Target, a glutaredoxin from a Chlamydiia bacterium (possibly a single domain of the protein): MEDEHRPILILYYSPSCPFSRKVLDFIESQKLEIPLKNIEEDPNSSEELLHLGGKSQVPCLFIDGKPLYESQDIIDWLSEKKDLLK

Starting antibody Fv, numbered sequentially along each chain: VH: EVQLVESGGGLIQPGGSLRLSCAASGFTFSDYLMSWVRQAPGKGLEWVSVINLSGGTTYADSVKGRFTISRDNSKNTLYLQMSSLRAEDTAVYYCARNDYFYFSYWGQGTMVTVSS VL: DIQMTQSPFTLSASVGDRVTITCRASQSIYILLNWYQQKPGKAPKLLIYAARRLQSGVPSRFSGSESGTDFTLTISSLQPEDFATYYCQQGFNIPWTFGQGTKVEIK

Predicted structure:
Amino acid sequence: MEDEHRPILILYYSPSCPFSRKVLDFIESQKLEIPLKNIEEDPNSSEELLHLGGKSQVPCLFIDGKPLYESQDIIDWLSEKKDLLK
Amino acid sequence: EVQLVESGGGLIQPGGSLRLSCAASGFTFSDYLMSWVRQAPGKGLEWVSVINLSGGTTYADSVKGRFTISRDNSKNTLYLQMSSLRAEDTAVYYCARNDYFYFSYWGQGTMVTVSS
Amino acid sequence: DIQMTQSPFTLSASVGDRVTITCRASQSIYILLNWYQQKPGKAPKLLIYAARRLQSGVPSRFSGSESGTDFTLTISSLQPEDFATYYCQQGFNIPWTFGQGTKVEIK
């Protein structure tokens, strides 16, 4: 369901994960500013992802508190909403 | 109308146990994260614990291993099982609806006093 | 843990005054900063979330702004019901942490 307000986003990622890098590259290419959490460097972010998202898989985009997994699904969602996010 | 009503507070000796309950109404309880937040008398606010939609939990370090948050979605009820209580756990305990990064609605709180 | 430093601790003001309360985060929290109002003997009430977004039912005299890690709550014209303690809270990292509070008192 489409949100009239700009959604609140947080991306959980790992720099060593190719799927995470794919999402990060897209974000950079579209000049989006999205809060980032690096699960390799911050153990609290890994625990957050597991306990709030349900699994420790990255990349994971939280959209108004709801997790969206899978790099291509994340990119598709961001691409669809990019005008709202800018 | 969103309502959150805490109960179960009281006076307890150090080392004791106490179970808090929070009855929720006016929203779809199972769709939201829920938190406990506490406030020592005359002091500021401290987040205590959160439980997600599927029962995943996280705790503040000050209570980890002693407190257990749980929920019963069929009863629209949030719980906090407290054990090994210490004087520094003395506080008003608030039940809060957790919209991931903010606490959108709060109960009026229940007082827990831990004293010899 | 992210530390939230509020200032001032206490603020004296008159009805009609413009009131500004600040909150500084010890690291970037993006826009994930929330403001709460608490009156004596009552629960906190959410005023503003995500730095600038007004919660439903909150009067438009309340507003929020941010610059880097510095966040501001402004009351454009203080009303008698606004004498309370105000808390900021970061929502970026668990543990979610609050500022120590700012008590707004009648002058």

All structures and all effects on binding described here were computed, and none was measured.

## Variant 1: light-chain I94V

The light-chain substitution I94V, in CDR-L3, was neither favored nor disfavored by the calculation. Isoleucine had rested against E48 and L52 on a target helix, while its backbone formed a hydrogen bond to E48. Valine, shorter by a methyl group, kept both interactions with E48 but no longer reached L52. That extra reach apparently contributed little, and the starting design remained the incumbent.

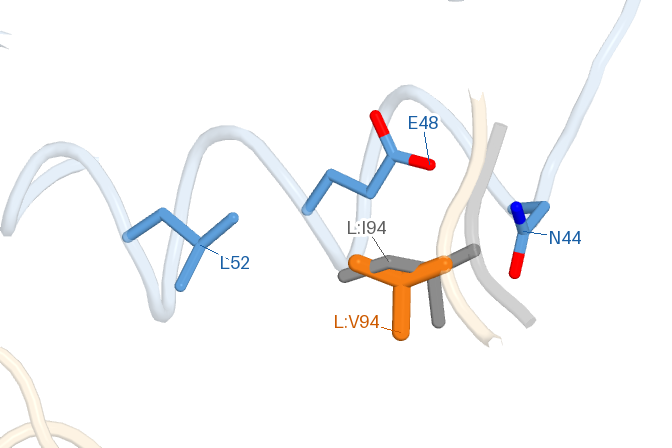
Light-chain I94V beside target N44, E48 and L52, with the old side chain in gray, the new one in orange and the target's residues in blue. The close-ups each come from a single predicted structure, whose polar contacts are dashed; the text goes by what most predictions agree on, which may be fewer bonds.

## Variant 2: heavy-chain Y100L

The calculation disfavored heavy-chain Y100L, in CDR-H3. The tyrosine had lain across a largely nonpolar patch formed by target I10, L52, F62 and G65, and had made a hydrogen bond to target Y12. Leucine retained only F62 and G65. It has neither the broad face of a ring nor a polar group, so reduced coverage, the missing hydrogen bond or both may have caused the decline in this background. The tyrosine was kept.

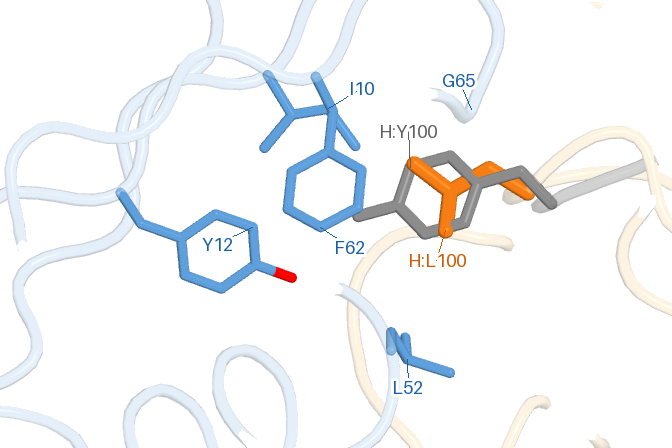
Heavy-chain Y100L with target I10, Y12, L52, F62 and G65.

## Variant 3: heavy-chain L33R

Heavy-chain L33R, in CDR-H1, was favored by the calculation. Leucine had only grazed target L52, whereas arginine formed hydrogen bonds to the backbone of both L52 and G65. Its long side chain ends in a group well suited to donating to carbonyl oxygens, and tying the target's helix and loop together through their backbones probably accounted for the gain.

The surrounding contacts shifted too. Heavy-chain T58 came to rest against target E47 and H51, and heavy-chain Y100 picked up D64 while giving up its hydrogen bond to Y12. Light-chain I94 lost touch with L52. The design therefore improved without the Y12 bond, and L33R was carried forward in the new incumbent.

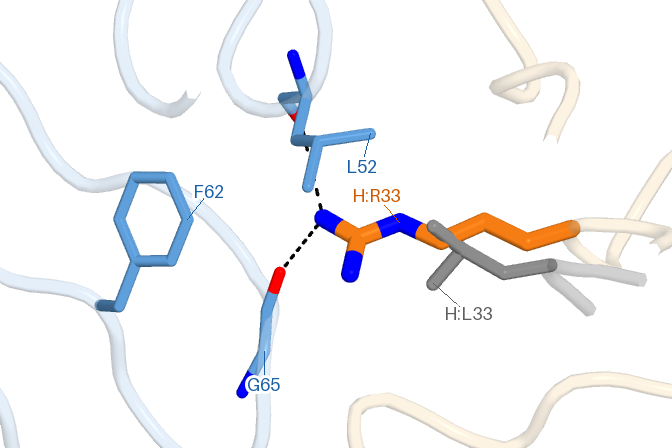
Heavy-chain L33R with target L52, F62 and G65.

## Variant 4: heavy-chain T58I

Added to L33R, the CDR-H2 substitution heavy-chain T58I was favored. Threonine had contacted E47 and H51 on the target helix, and isoleucine kept these while extending to L52. Heavy-chain R33 also settled against L52, and heavy-chain Y100 made contact with target I10.

Both threonine and isoleucine branch at the beta carbon, but isoleucine is longer and has no hydroxyl. The threonine had shown no hydrogen bond to the target, so the likely benefit was more nonpolar surface around L52 at little polar cost. The design carrying L33R/T58I became the incumbent.

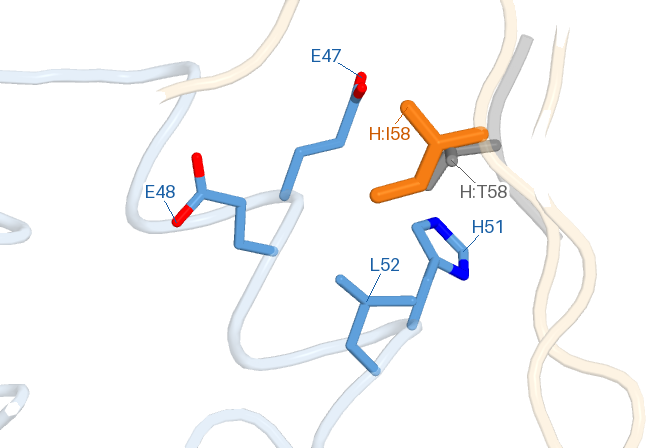
Heavy-chain T58I with target E47, E48, H51 and L52.

## Variant 5: heavy-chain N52S

Heavy-chain N52S, also in CDR-H2, left the calculation indifferent. In the incumbent, the asparagine formed hydrogen bonds to the backbone of target H51 and L52 and lay against L52. Serine preserved the bond to H51 and the packing, but lost the bond to L52. A smaller polar side chain seemed sufficient, perhaps because heavy-chain R33 also engaged the L52 backbone. The substitution was not adopted.

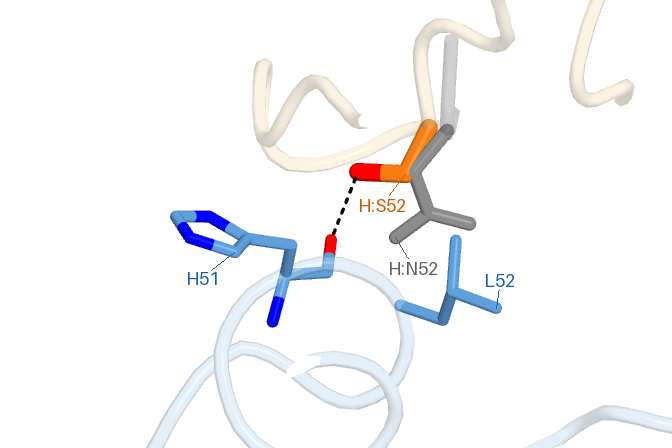
Heavy-chain N52S with target H51 and L52.

## Variant 6: light-chain Y49P

The framework substitution light-chain Y49P came out level with the incumbent. Tyrosine had only brushed H5, in the target's N-terminal loop, and proline made no consistent contact with the target. Elsewhere, heavy-chain Y100 and light-chain R53 both lost contact with target I8, while heavy-chain N52 gained H51.

Position 49 appeared too peripheral to matter much for predicted binding. Proline can disrupt a framework strand, however, and a neutral result at the interface did not establish that the antibody would fold as well. Tyrosine stayed.

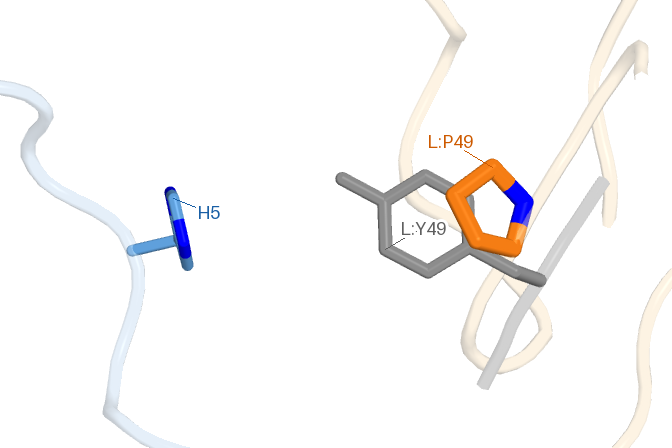
Light-chain Y49P near target H5.

## Variant 7: heavy-chain Y100T

The calculation showed no clear preference between heavy-chain Y100T and the incumbent. By this stage the tyrosine covered target I8, I10, F62, D64 and G65. Threonine touched only I8 and D64, but added a hydrogen bond to the D64 backbone.

That bond might have offset some lost packing. The background also differed from the one in which leucine had been disfavored: R33 and I58 were now present in the heavy chain, and the tyrosine had already lost its bond to Y12. The interface may thus have become less dependent on the ring. The incumbent was unchanged.

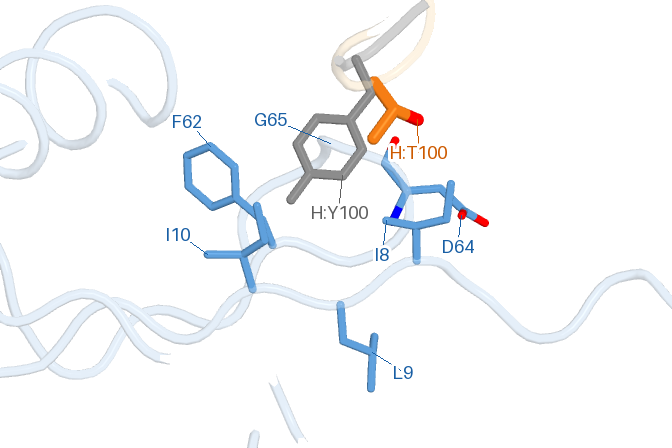
Heavy-chain Y100T with target I8, I10, F62, D64 and G65.

## Variant 8: light-chain L32E

Light-chain L32E, in CDR-L1, was neutral in the calculation. Leucine had sat against target I10, and glutamate leaned on I8, another residue of the same strand. CDR-H3 contacts rearranged as well: heavy-chain Y100 lost I10 and F62, while heavy-chain F101 left I8 for L52 and F62. Heavy-chain N52 gained contact with H51.

A carboxylate is not a natural partner for isoleucine, although the methylene groups of glutamate can provide some packing. The new F101 contacts may have compensated for those lost by Y100. With no net gain, leucine was retained.

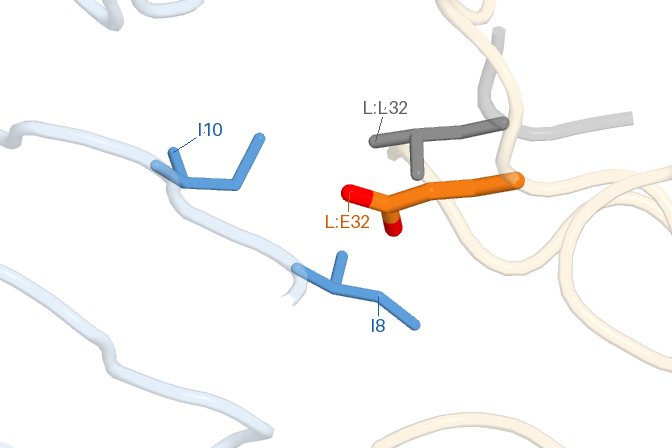
Light-chain L32E with target I8 and I10.

## Variant 9: heavy-chain T57P

Placing proline in CDR-H2 with heavy-chain T57P made no appreciable difference to the calculation. The backbone of T57 had formed a hydrogen bond to target H51 in the starting design, but in the incumbent this residue made only glancing contact with H51, as did proline. Heavy-chain N52 gained contact with H51, and heavy-chain Y100 lost I10. Proline lacks a backbone NH and restricts the chain, but there was seemingly little left here for it to disturb. It was not carried forward.

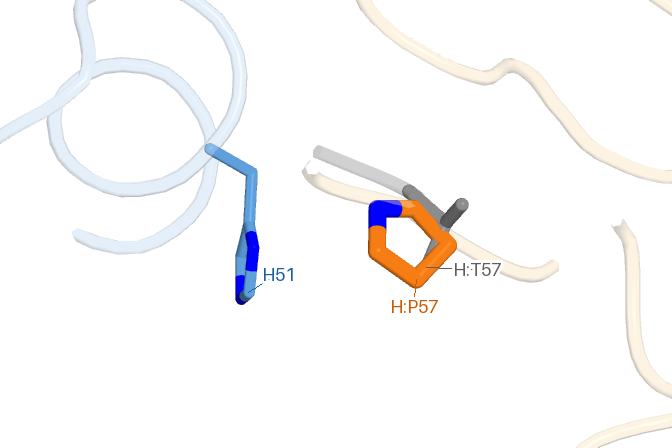
Heavy-chain T57P near target H51.

## Variant 10: light-chain Y30R

Light-chain Y30R, in CDR-L1, was no more favored than the incumbent, and no less. Arginine lay against P35, in a target loop, as tyrosine had done, and found no partner for its charge. Heavy-chain Y100 and light-chain L32 both lost contact with target I10 without an evident penalty. An aromatic ring often stacks well on proline, but the aliphatic part of arginine apparently served equally well. The incumbent stood.

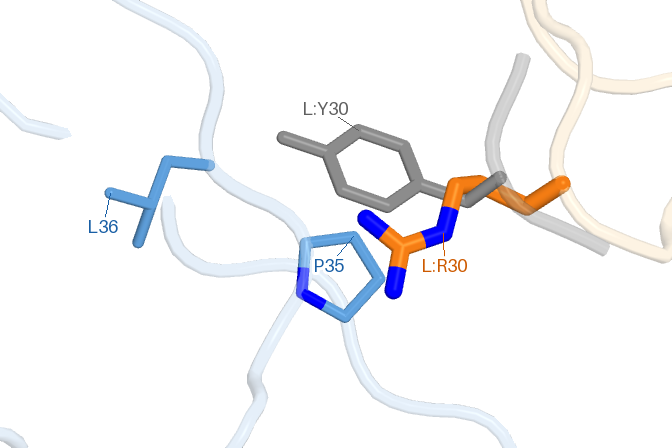
Light-chain Y30R with target P35 and L36.

## Variant 11: light-chain Y30D

With the opposite charge at the same site, light-chain Y30D was neither favored nor disfavored. Even the short aspartate maintained the contact with target P35. Light-chain L32 moved from target I10 to I8, and heavy-chain Y100 lost I10. Tolerance of both charges suggested that position 30 sat at the rim of the interface, where a charged group could remain in water. Tyrosine was again kept.

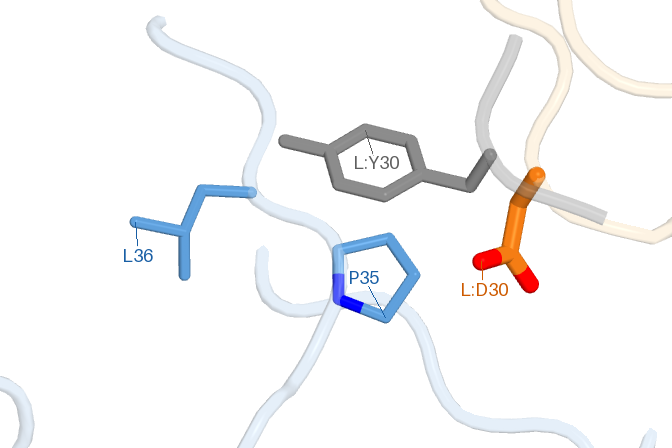
Light-chain Y30D with target P35 and L36.

## Variant 12: heavy-chain T57Y

The calculation rated heavy-chain T57Y about equal to the incumbent. Despite its size, tyrosine did no more than skim target H51, just as threonine had, and no contacts changed elsewhere. Together with the proline result, this suggested that the side chain at position 57 had little access to the target, so added bulk produced no added packing. Threonine remained.

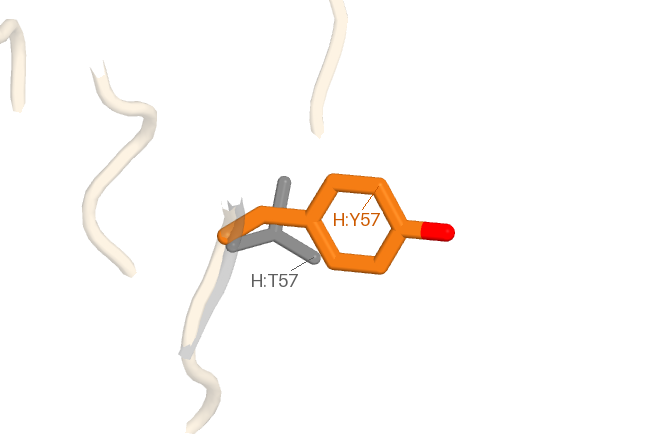
Heavy-chain T57Y, with no target residue close enough to be drawn.

## Variant 13: heavy-chain Y100V

Heavy-chain Y100V drew no preference either way from the calculation. Valine kept the tyrosine's contacts with the target loop residues D64 and G65, but lost the strand residues I8, I10 and F62.

Valine resembles threonine in shape but has no hydroxyl, so the hydrogen bond seen with Y100T was evidently not needed for a small residue to be tolerated. Either the stronger background had reduced the importance of this position, or beta-branched residues suited the loop better than leucine. Leucine was not retested in this background, and the contacts did not distinguish these explanations. The incumbent kept its tyrosine.

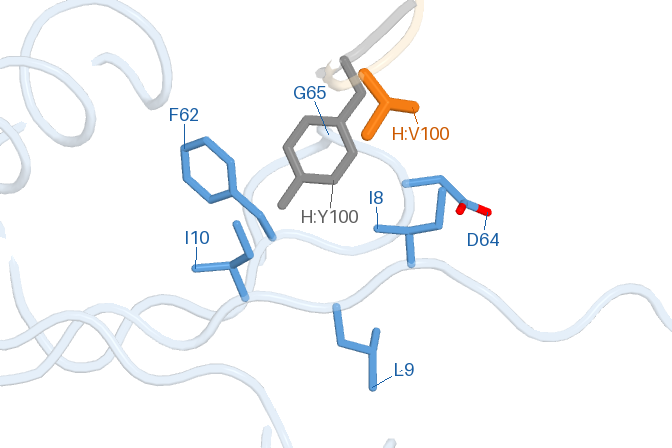
Heavy-chain Y100V with target I8, I10, F62, D64 and G65.

## Variant 14: light-chain Y30H

For light-chain Y30H, the calculated outcome was essentially unchanged. The smaller histidine ring took the place of tyrosine against target P35, and the other contacts held. As with arginine and aspartate, the P35 contact seemed to make few demands on side-chain size or chemistry. The substitution was set aside.

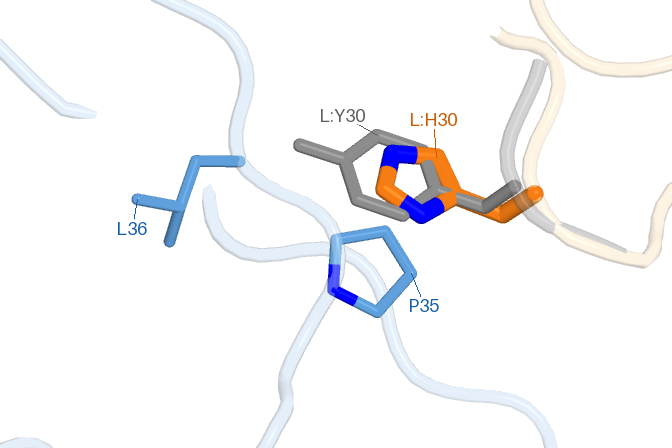
Light-chain Y30H with target P35 and L36.

## Variant 15: light-chain L32K

Light-chain L32K was disfavored by the calculation. Lysine preserved the leucine's contact with target I10, but heavy-chain Y100 lost I10 and F62.

Those losses alone were an unlikely explanation, since they had also occurred with the neutral L32E and with smaller residues at position 100. Nor was charge as such excluded, given the glutamate result. Lysine may have fared worse because a positive charge suited this site poorly, or because it brought none of the new heavy-chain F101 contacts seen with glutamate. The cause remained uncertain, and leucine stayed in the incumbent.

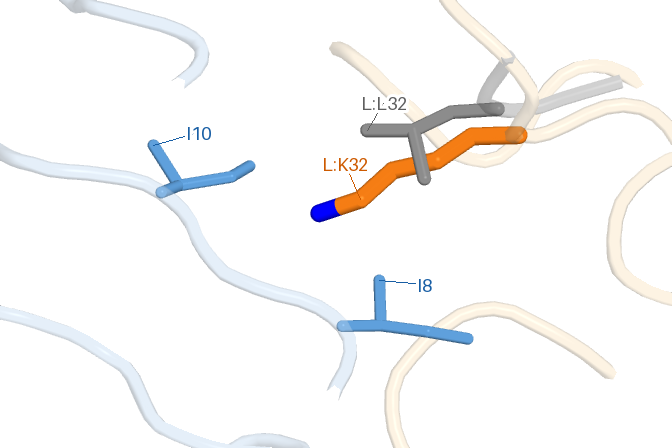
Light-chain L32K with target I8 and I10.

## Variant 16: light-chain I94T

Light-chain I94T tied, approximately, with the incumbent in the calculation. Isoleucine now lay along N44, E47 and E48 of the target helix, with its backbone hydrogen-bonded to N44 and E48. Threonine preserved the backbone bonds and added a side-chain hydrogen bond to E48, but its packing was confined to E48. Heavy-chain I58 also gained contact with E48.

The new polar interaction may have balanced the reduced packing. As with valine earlier, backbone bonding to E48 survived, which suggested that it mattered more than the choice among these beta-branched side chains. Isoleucine was retained.

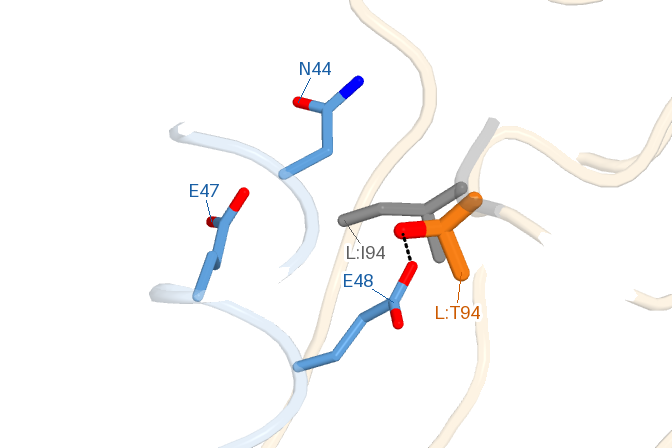
Light-chain I94T with target N44, E47 and E48.

## Variant 17: light-chain Y49M

The calculation neither favored nor disfavored light-chain Y49M. The flexible methionine lost the tyrosine's marginal contact with target H5 and established no lasting one of its own. This agreed with the proline variant in suggesting that the position contributed little to the interface. The incumbent was left as it was.

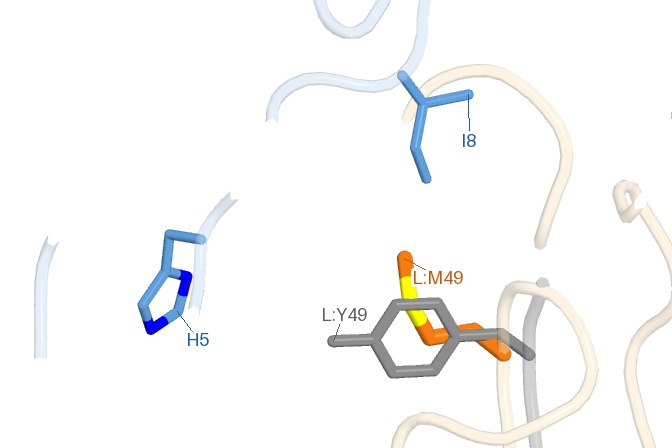
Light-chain Y49M near target H5 and I8.

## Final design and what the target favors

The best design carried heavy-chain L33R/T58I with an unchanged light chain. The calculation favored it over the starting design by a large margin, and its interface was predicted with confidence.

Final sequences: VH: EVQLVESGGGLIQPGGSLRLSCAASGFTFSDYRMSWVRQAPGKGLEWVSVINLSGGTIYADSVKGRFTISRDNSKNTLYLQMSSLRAEDTAVYYCARNDYFYFSYWGQGTMVTVSS VL: DIQMTQSPFTLSASVGDRVTITCRASQSIYILLNWYQQKPGKAPKLLIYAARRLQSGVPSRFSGSESGTDFTLTISSLQPEDFATYYCQQGFNIPWTFGQGTKVEIK

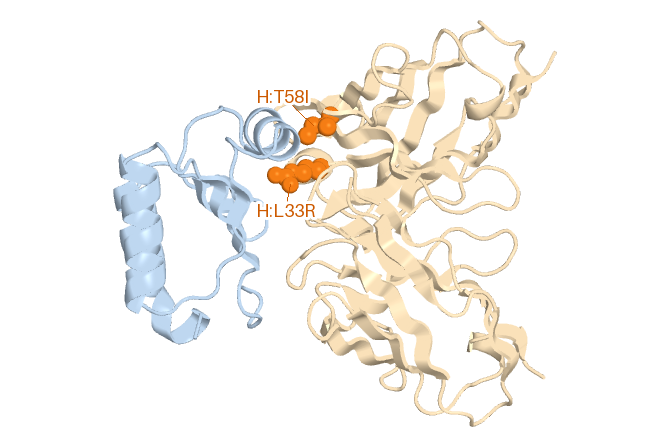
The whole final complex, with the target in pale blue, the binder in pale orange and the side chains that differ from the start as orange spheres.

The predictions favored building the interface around target L52, combining hydrogen bonds to the backbone with nonpolar packing on the side chain. Heavy-chain position 33 did better with a long donor, arginine, reaching the backbone of L52 and G65. Heavy-chain position 58 did better with hydrophobic isoleucine along E47, H51 and L52. A small polar residue, asparagine or serine, served at heavy-chain 52, and light-chain 94 accepted beta-branched residues that preserved its backbone bonding to E48.

On the target's strands and neighboring loop, heavy-chain Y100 covered I8, I10, F62, D64 and G65, while light-chain L32 met I10. Threonine or valine at heavy-chain 100 and glutamate at light-chain 32 were tolerated in the improved background, without benefit. Further modelled contacts came from heavy-chain F101 on I8, light-chain R53 on H5, R6 and I8, light-chain F92 on I10 and K37, and light-chain W96 on L52. These positions were never varied, so their side-chain preferences remained unknown.

The predictions argued against lysine at light-chain 32 and, at least in the starting background, leucine at heavy-chain 100. The substitutions tried at light-chain 30 and 49 and heavy-chain 57 brought no predicted gain. Both gains came from replacing a residue already beside the target helix with one that could reach farther and engage L52 more fully.